Designing an antibody against the regulator KmtR

The target is KmtR, a helix-turn-helix transcriptional regulator from an unclassified Streptomyces; the sequence may cover just one domain. Its site combines a largely hydrophobic helical surface with charged loops and strands.

Target: MFALLADSTRLHLLWLLAQEEADVGTLSELCAASRTGVSQHLAKLRLAGLVDTRREGRHVVYRLTDGHLRRLVIEALSHADHRVTGAAAHD

Starting antibody Fv: VH: EVQLVQSGAEVKKPGASVKVSCKASGFTYNDDPTHWVRQRPGQGLEWIGWILPESGGTMFDPKFQGKARITVDASISTAYLELSRLRSDDTAVYYCSRMNLRYWGQGTLVTVSS VL: AVVMTQTPLSLPVTLGQPASISCKSSQSLVQFFGVIILNWFQQRPGQSPKRLIYLASVRNSGVPDRFSGSGSGTDFTLKISRVEAEDLGVYYCWQFFEGLGTFGQGTKLEIK

Backbone model:
Amino acid sequence: MFALLADSTRLHLLWLLAQEEADVGTLSELCAASRTGVSQHLAKLRLAGLVDTRREGRHVVYRLTDGHLRRLVIEALSHADHRVTGAAAHD
Amino acid sequence: EVQLVQSGAEVKKPGASVKVSCKASGFTYNDDPTHWVRQRPGQGLEWIGWILPESGGTMFDPKFQGKARITVDASISTAYLELSRLRSDDTAVYYCSRMNLRYWGQGTLVTVSS
Amino acid sequence: AVVMTQTPLSLPVTLGQPASISCKSSQSLVQFFGVIILNWFQQRPGQSPKRLIYLASVRNSGVPDRFSGSGSGTDFTLKISRVEAEDLGVYYCWQFFEGLGTFGQGTKLEIK
């Protein structure tokens, strides 16, 4: 689990997917990374149970598996940039 | 297919409260935040606030803090906006929205008049 | 709180010509990994808003490719390469930063 989160591109992908679901093409453009590389990272995340997929026409759309993971990703990355008294997580 | 269906139009007197509902259907996942947006007659869109369904946590634009309350009943996939101490300038169409405002309800007209 | 300033507020156009709408934020909207939550919406009279662009530059499915979004930091632009009659209406930008969202004032796209 933690080894999957140590990769900068996989963290970037998790952050993007915490915002909104997306296909490989969109994620590749937003990460400025190859489609092949993004697909390999997404495959690792999917096997680890961190992302789900669905088909939308010819596209495979990725999302985080649940709201607890989404909250964890948002809090972890927001806290890394957070001041002691900044905009806190909600009660 | 994905839908957000809101409750019907309301007419209220100044000082009253109103509660608008927003029922979601067709969404694959139920963990998307619900946002509320106001549009007064002839005016632009105003973001009110949002709710995280898993924690029930809310955040509001400062001008709605203490005026608006947002809740969710996950058992029926429904979010609510409650407005208190209504004034005539609260007359507006109120929208719910999900997925970073990708999907919108049809809007609910709330009219506040004496 | 972040203020979004949209210009122009009224944009008269000739069909077939390009159109450009600007939004400026009072502070940088850049988050981790350079992510920017900045969306563009179209609203026709009597209808709910429709999202056109999200994450500053990503077109929603079904939105014609004549629409494009760009920008970084504080300055964002929606462009329509060739305006068609169905493009008339009001356009809004919306930002989401540190749990709070803000709309621009709107730009009415209308025939000259």

Binder residues are marked HC (heavy chain) or LC (light chain) and numbered sequentially along each chain. Unmarked residues belong to the target. All structures and outcomes are computed, and none has been confirmed by experiment.

Initially, LC CDR-L1 lies against L11, H12, W15 and L16, while HC CDR-H1 meets R63, G67 and R70. Each variant is built on, and compared with, the current lead.

Problem: What do HC M59S + LC V58S, in CDR-H2 and CDR-L2, do to the starting design?

Solution: They are predicted to weaken binding. LC V58 rests against T26 and L30, which the small, polar serine only grazes, so lost hydrophobic contact may be responsible. HC position 59 makes no lasting contact either way. The pose shifts, and the starting design remains the lead.

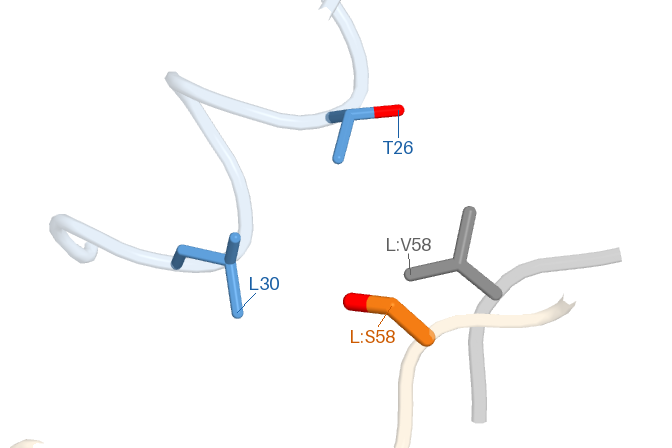
LC V58S beside T26 and L30, with the old side chain gray, the new one orange and target residues blue. In every panel, a dashed line is a polar contact in that particular model; only those that persist from model to model count as bonds in the text.

Problem: How does LC F33L + LC L55V, in CDR-L1 and CDR-L2, fare?

Solution: It comes out far behind in the prediction. LC F33 had covered L11, H12 and W15, while LC L55 just brushed L30. Both side chains shrink, but without a reliable pose the damage cannot be traced to either.

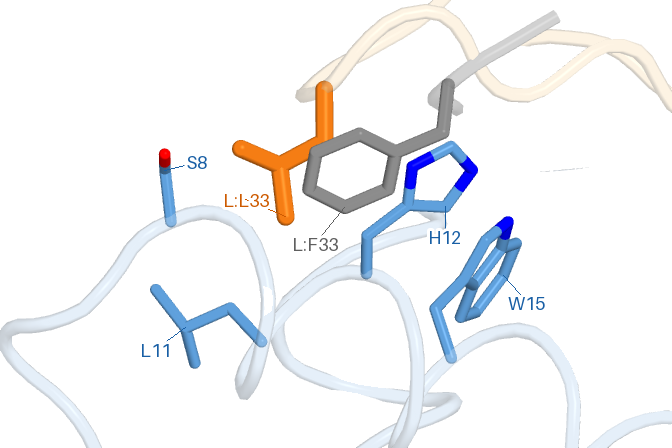
LC F33L with S8, L11, H12 and W15.

Problem: What follows from HC T28F + LC E98G, in CDR-H1 and CDR-L3?

Solution: The pair is predicted to improve binding and becomes the current lead. The old residues only skimmed R54 and A87, respectively, and neither replacement makes a steady contact. The contacts leave this gain unexplained.

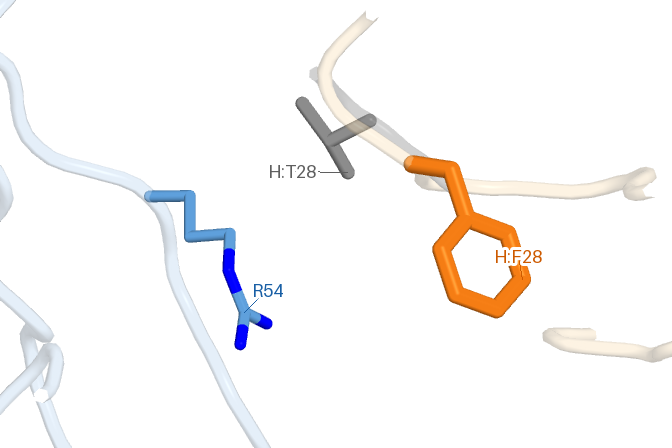
HC T28F near R54.

Problem: What happens with LC F32W + LC Y54D, in CDR-L1 and the framework?

Solution: This variant is predicted to diminish binding sharply and has no dependable pose. LC F32 had lain against L77 and D81, and LC Y54 against E20. Tryptophan may crowd the first spot, and aspartate may repel E20.

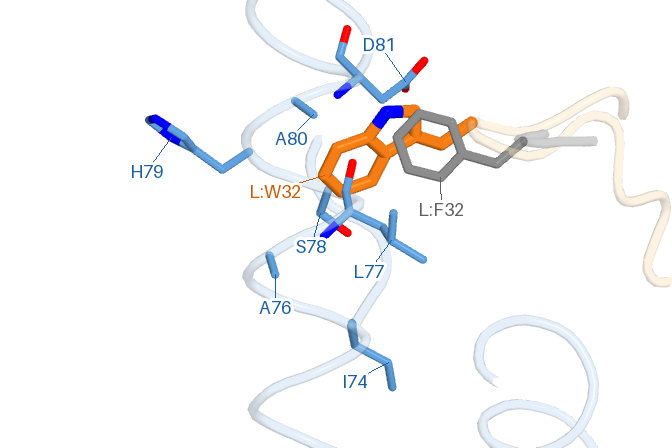
LC F32W overlaid on the lead's pose, near L77, A80 and D81.

Problem: How does LC F33L + LC V58T compare?

Solution: It is predicted to impair binding severely. The leucine keeps L11 and H12 and adds a backbone hydrogen bond to H12, but loses W15. The threonine scarcely reaches T26 and L30. As the pose shifts, HC N100 also loses its hydrogen bond to Q19. Reduced hydrophobic packing is a plausible cause.

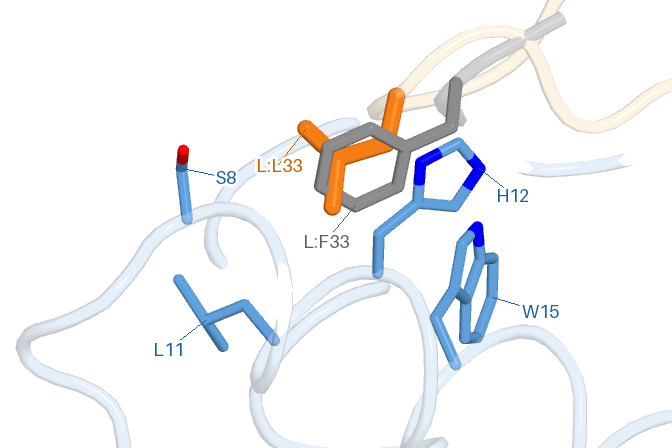
LC F33L beside L11, H12 and W15.

Problem: What is the effect of HC Y29Q + HC D31E + LC F32K, in CDR-H1 and CDR-L1?

Solution: The variant falls behind in the prediction. HC Q29 gains contact with R63 and a hydrogen bond to the L64 backbone, and HC E31 stays on G67. LC K32 trades packing on D81 for W15, perhaps placing its charge in unfavorably greasy surroundings. Added contacts need not mean a better design.

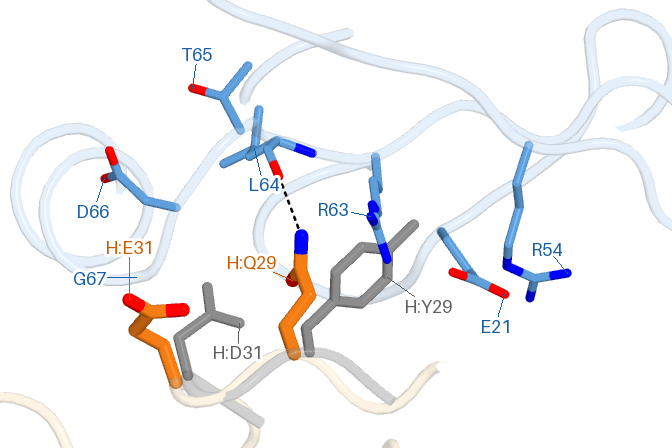
HC Y29Q + HC D31E near R63, L64 and G67.

Problem: At two of the same positions, what do HC D31N + LC F32P do?

Solution: They are predicted to strengthen binding, and both are carried forward. The asparagine, whose amide can donate a hydrogen bond, forms one with the G67 backbone. In a shifted pose, the proline keeps the backbone hydrogen bond to W15 and packs there instead of on L77 and D81. It may also stiffen the loop, though either edit could supply the gain.

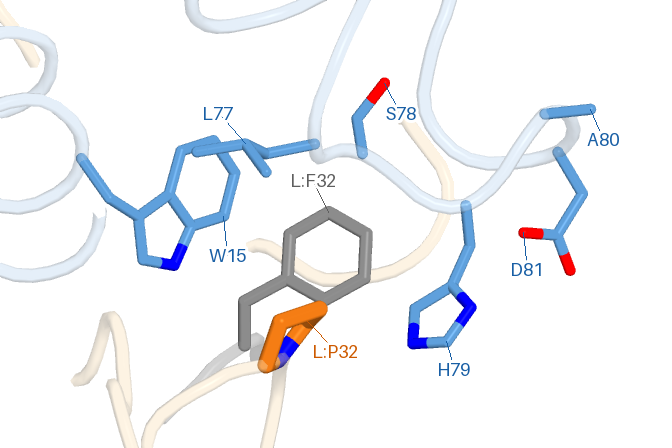
LC F32P with W15, L77 and D81.

Problem: How does HC G57R + LC Q31G + LC S61F, in CDR-H2, CDR-L1 and CDR-L2, perform?

Solution: It comes out ahead in the prediction and takes over as the current lead. HC R57 makes a new salt bridge with E75. LC F61 replaces a hydrogen bond to E56 with broad packing across E56, H59 and V61, a strand surface that seems to suit a flat ring. These gains may outweigh the loss of LC Q31's contact with W15 and of HC R102's salt bridge with E20 as the pose moves.

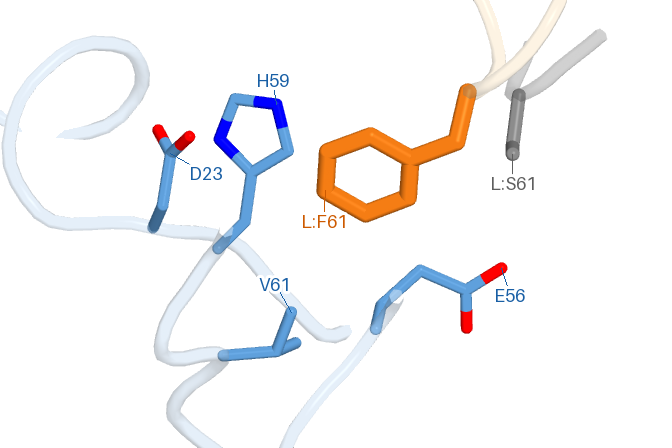
LC S61F with D23, E56, H59 and V61.

Problem: What comes of HC M99Q + LC L100Q, in CDR-H3 and CDR-L3?

Solution: Predicted binding is essentially unchanged, so the lead stands. HC position 99 only brushes E20 and LC position 100 has no steady contact, before or after. The salt bridge from HC R57 to E75 disappears, suggesting it is dispensable.

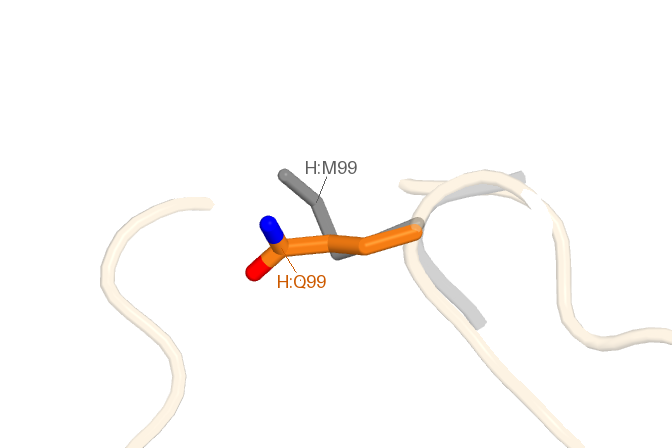
HC M99Q, with no target residue close enough to draw.

Problem: What about HC N100D + LC F33D, in CDR-H3 and CDR-L1?

Solution: These edits are predicted to weaken binding greatly, and no trustworthy pose emerges. HC N100 had hydrogen-bonded to the Q19 backbone and to E20; aspartate cannot donate such bonds and may repel E20. The other aspartate puts charge where LC F33 covered L11, H12, W15 and L77, probably a costly place to bury it.

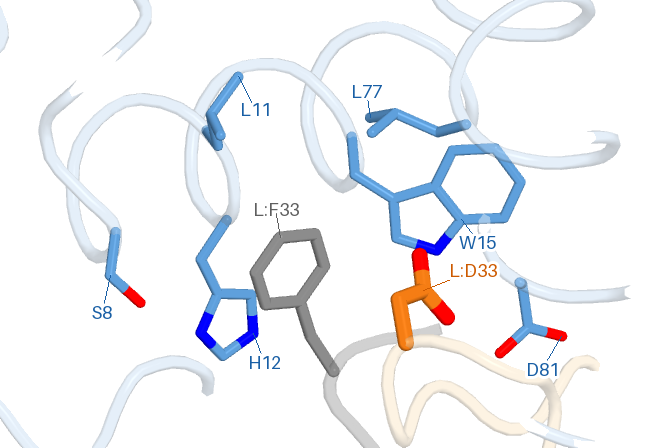
LC F33D overlaid on the lead's pose, near L11, H12, W15 and L77.

Problem: Where does HC R57S + LC P32V + LC L55P land?

Solution: It lands far behind in the prediction. HC S57 cannot keep the E75 salt bridge, LC P55 moves from E20 to L30, and LC V32 contacts A80 and D81 but loses both packing and the hydrogen bond at W15. Moving proline between loops may reshape both. The pose shifts, breaking HC D32's salt bridge with R70, although others form.

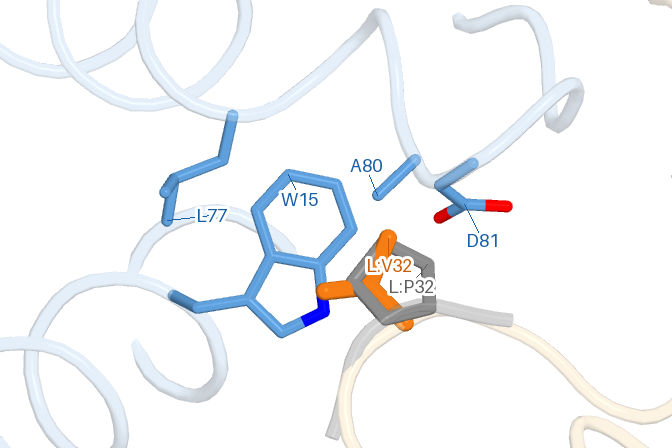
LC P32V with W15, L77, A80 and D81.

Problem: What results from HC N31S + HC E54T + LC Y54R, in CDR-H1, CDR-H2 and the framework?

Solution: The combination is predicted to impair binding. LC R54 gains a salt bridge with E20, and HC T54 hydrogen-bonds to R71 in place of H68. However, HC S31 exchanges the G67 hydrogen bond for a backbone one to R70, and the shifted pose costs HC F28 and HC D32 their contacts. No single edit is clearly at fault.

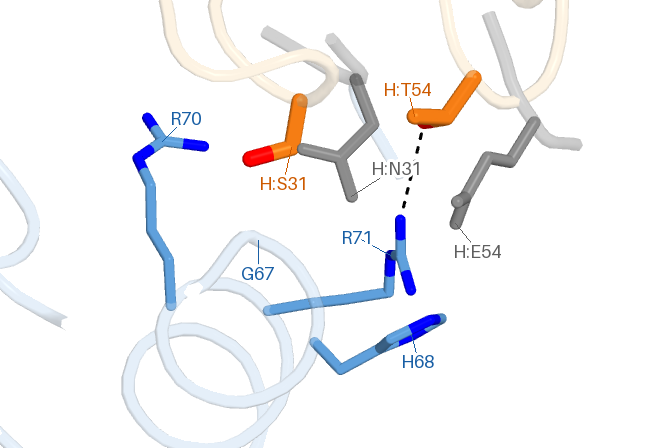
HC N31S + HC E54T with G67, H68, R70 and R71.

Problem: How do two histidines, HC Y29H + HC N100H, affect the design?

Solution: They are predicted to diminish binding. HC Y29 had hydrogen-bonded to the L64 backbone and packed along D66, G67 and R70, whereas the smaller ring engages only R63. HC H100 retains the Q19 bond but loses the one to E20. With the pose shifted, both losses may contribute.

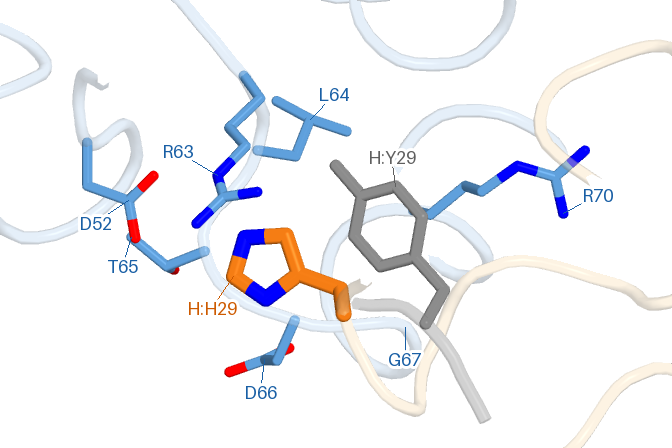
HC Y29H near R63, L64, D66, G67 and R70.

Problem: What do HC P33Q + HC N100L + LC I37H, in CDR-H1, CDR-H3 and CDR-L1, bring?

Solution: This variant comes out behind in the prediction. Leucine's side chain cannot hydrogen-bond, and the links to Q19 and E20 both vanish, a likely cost. HC Q33 stays peripheral and LC H37 gains W15, while HC N31 leaves G67.

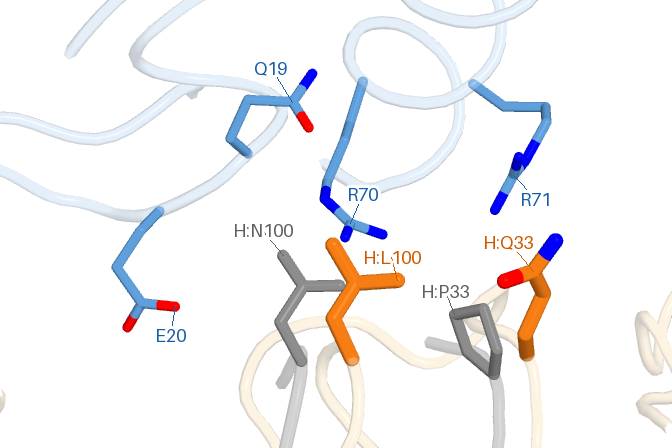
HC N100L + HC P33Q with Q19, E20, R70 and R71.

Problem: How does LC G31N + LC L55V turn out?

Solution: It is predicted to impair binding heavily and yields no reliable pose. LC G31 had only grazed D81, while LC L55 lay against E20. Both variants containing LC L55V lose their pose, suggesting that branching next to the backbone fits poorly here, though the edit is never tested alone.

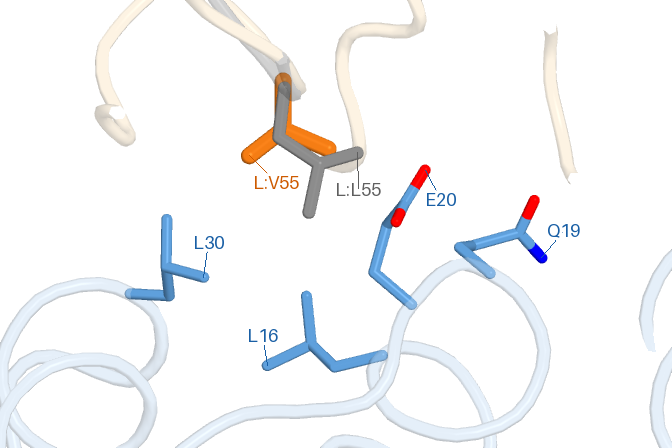
LC L55V overlaid on the lead's pose, near L16, Q19, E20 and L30.

Problem: What is the outcome of HC F28W + HC L52H + LC F33L?

Solution: The trio is predicted to weaken binding substantially. HC W28 gains a hydrogen bond to the L64 backbone, and HC H52, in CDR-H2, turns packing on R71 into a hydrogen bond. But LC L33 loses L11, and HC N100 lets go of Q19. All three variants with LC F33L trail badly, hinting that leucine covers this patch less well than the ring.

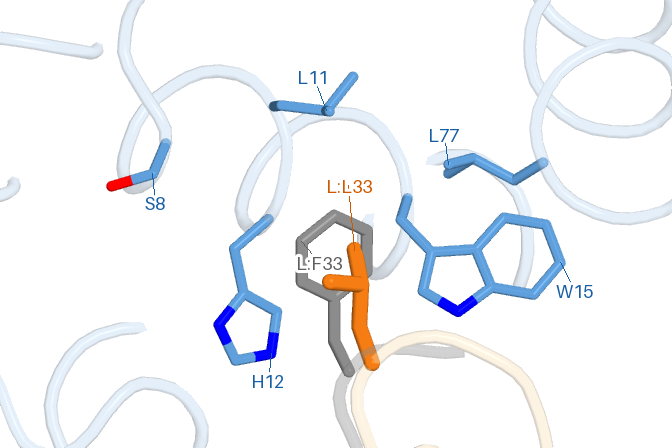
LC F33L with L11, H12, W15 and L77.

Problem: What do HC S55D + HC M99Q + LC V58A, in CDR-H2, CDR-H3 and CDR-L2, produce?

Solution: They are predicted to boost binding and give the new lead. HC D55 makes no steady contact, and HC Q99 still only brushes E20. LC A58 gives up T26 but stays on L30, which the polar serine and threonine hardly did. The gain may come from the shifted pose: HC N31 hydrogen-bonds to R70 and HC E54 pairs with R71, although HC F28 and HC D32 lose contacts.

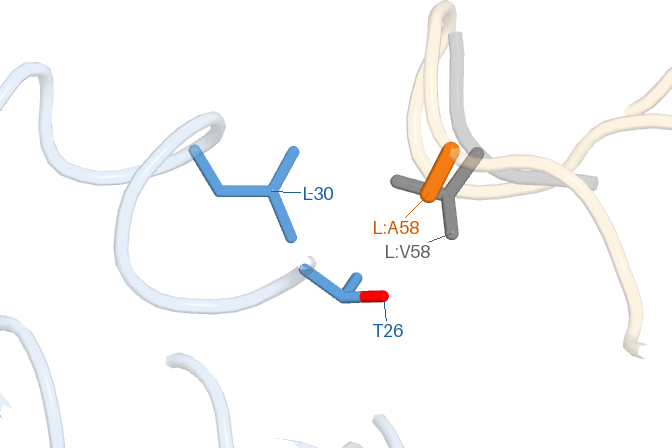
LC V58A beside T26 and L30.

This lead is the best design overall. It comes out far ahead of the start in the prediction, with a confidently modelled interface. It carries HC T28F + D31N + S55D + G57R + M99Q and LC Q31G + F32P + V58A + S61F + E98G.

Final design: VH: EVQLVQSGAEVKKPGASVKVSCKASGFFYNNDPTHWVRQRPGQGLEWIGWILPEDGRTMFDPKFQGKARITVDASISTAYLELSRLRSDDTAVYYCSRQNLRYWGQGTLVTVSS VL: AVVMTQTPLSLPVTLGQPASISCKSSQSLVGPFGVIILNWFQQRPGQSPKRLIYLASARNFGVPDRFSGSGSGTDFTLKISRVEAEDLGVYYCWQFFGGLGTFGQGTKLEIK

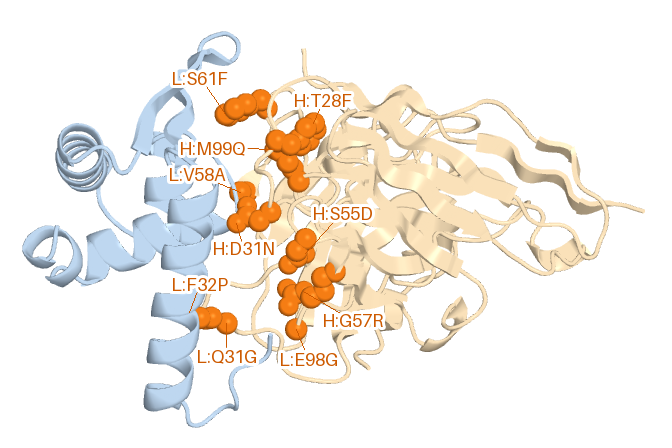
The final complex, with the target pale blue, the binder pale orange and side chains that differ from the start as orange spheres.

The predictions favor hydrophobic cover for the helical patch around W15: an aromatic ring at LC F33, flanked by LC P32 and LC V35. They also favor leucine at LC 55, a small nonpolar side chain at LC 58 against L30, and a ring at LC 61 over E56, H59 and V61.

On the polar side, the preferred design places asparagines at HC 31 and HC 100 to hydrogen-bond with G67, R70, Q19 and E20, and keeps tyrosines at HC 29 and LC 54. Complementary charges surround these, pairing HC E54 with R71, HC R57 with D91, HC R102 with E21 and E56, and LC R51 with E20.

The predictions argue against charge on the W15 patch, acidic side chains facing E20, polar residues at LC 58, and replacing LC F33, LC L55 or HC N100. Because every variant combines edits, these preferences remain inferences.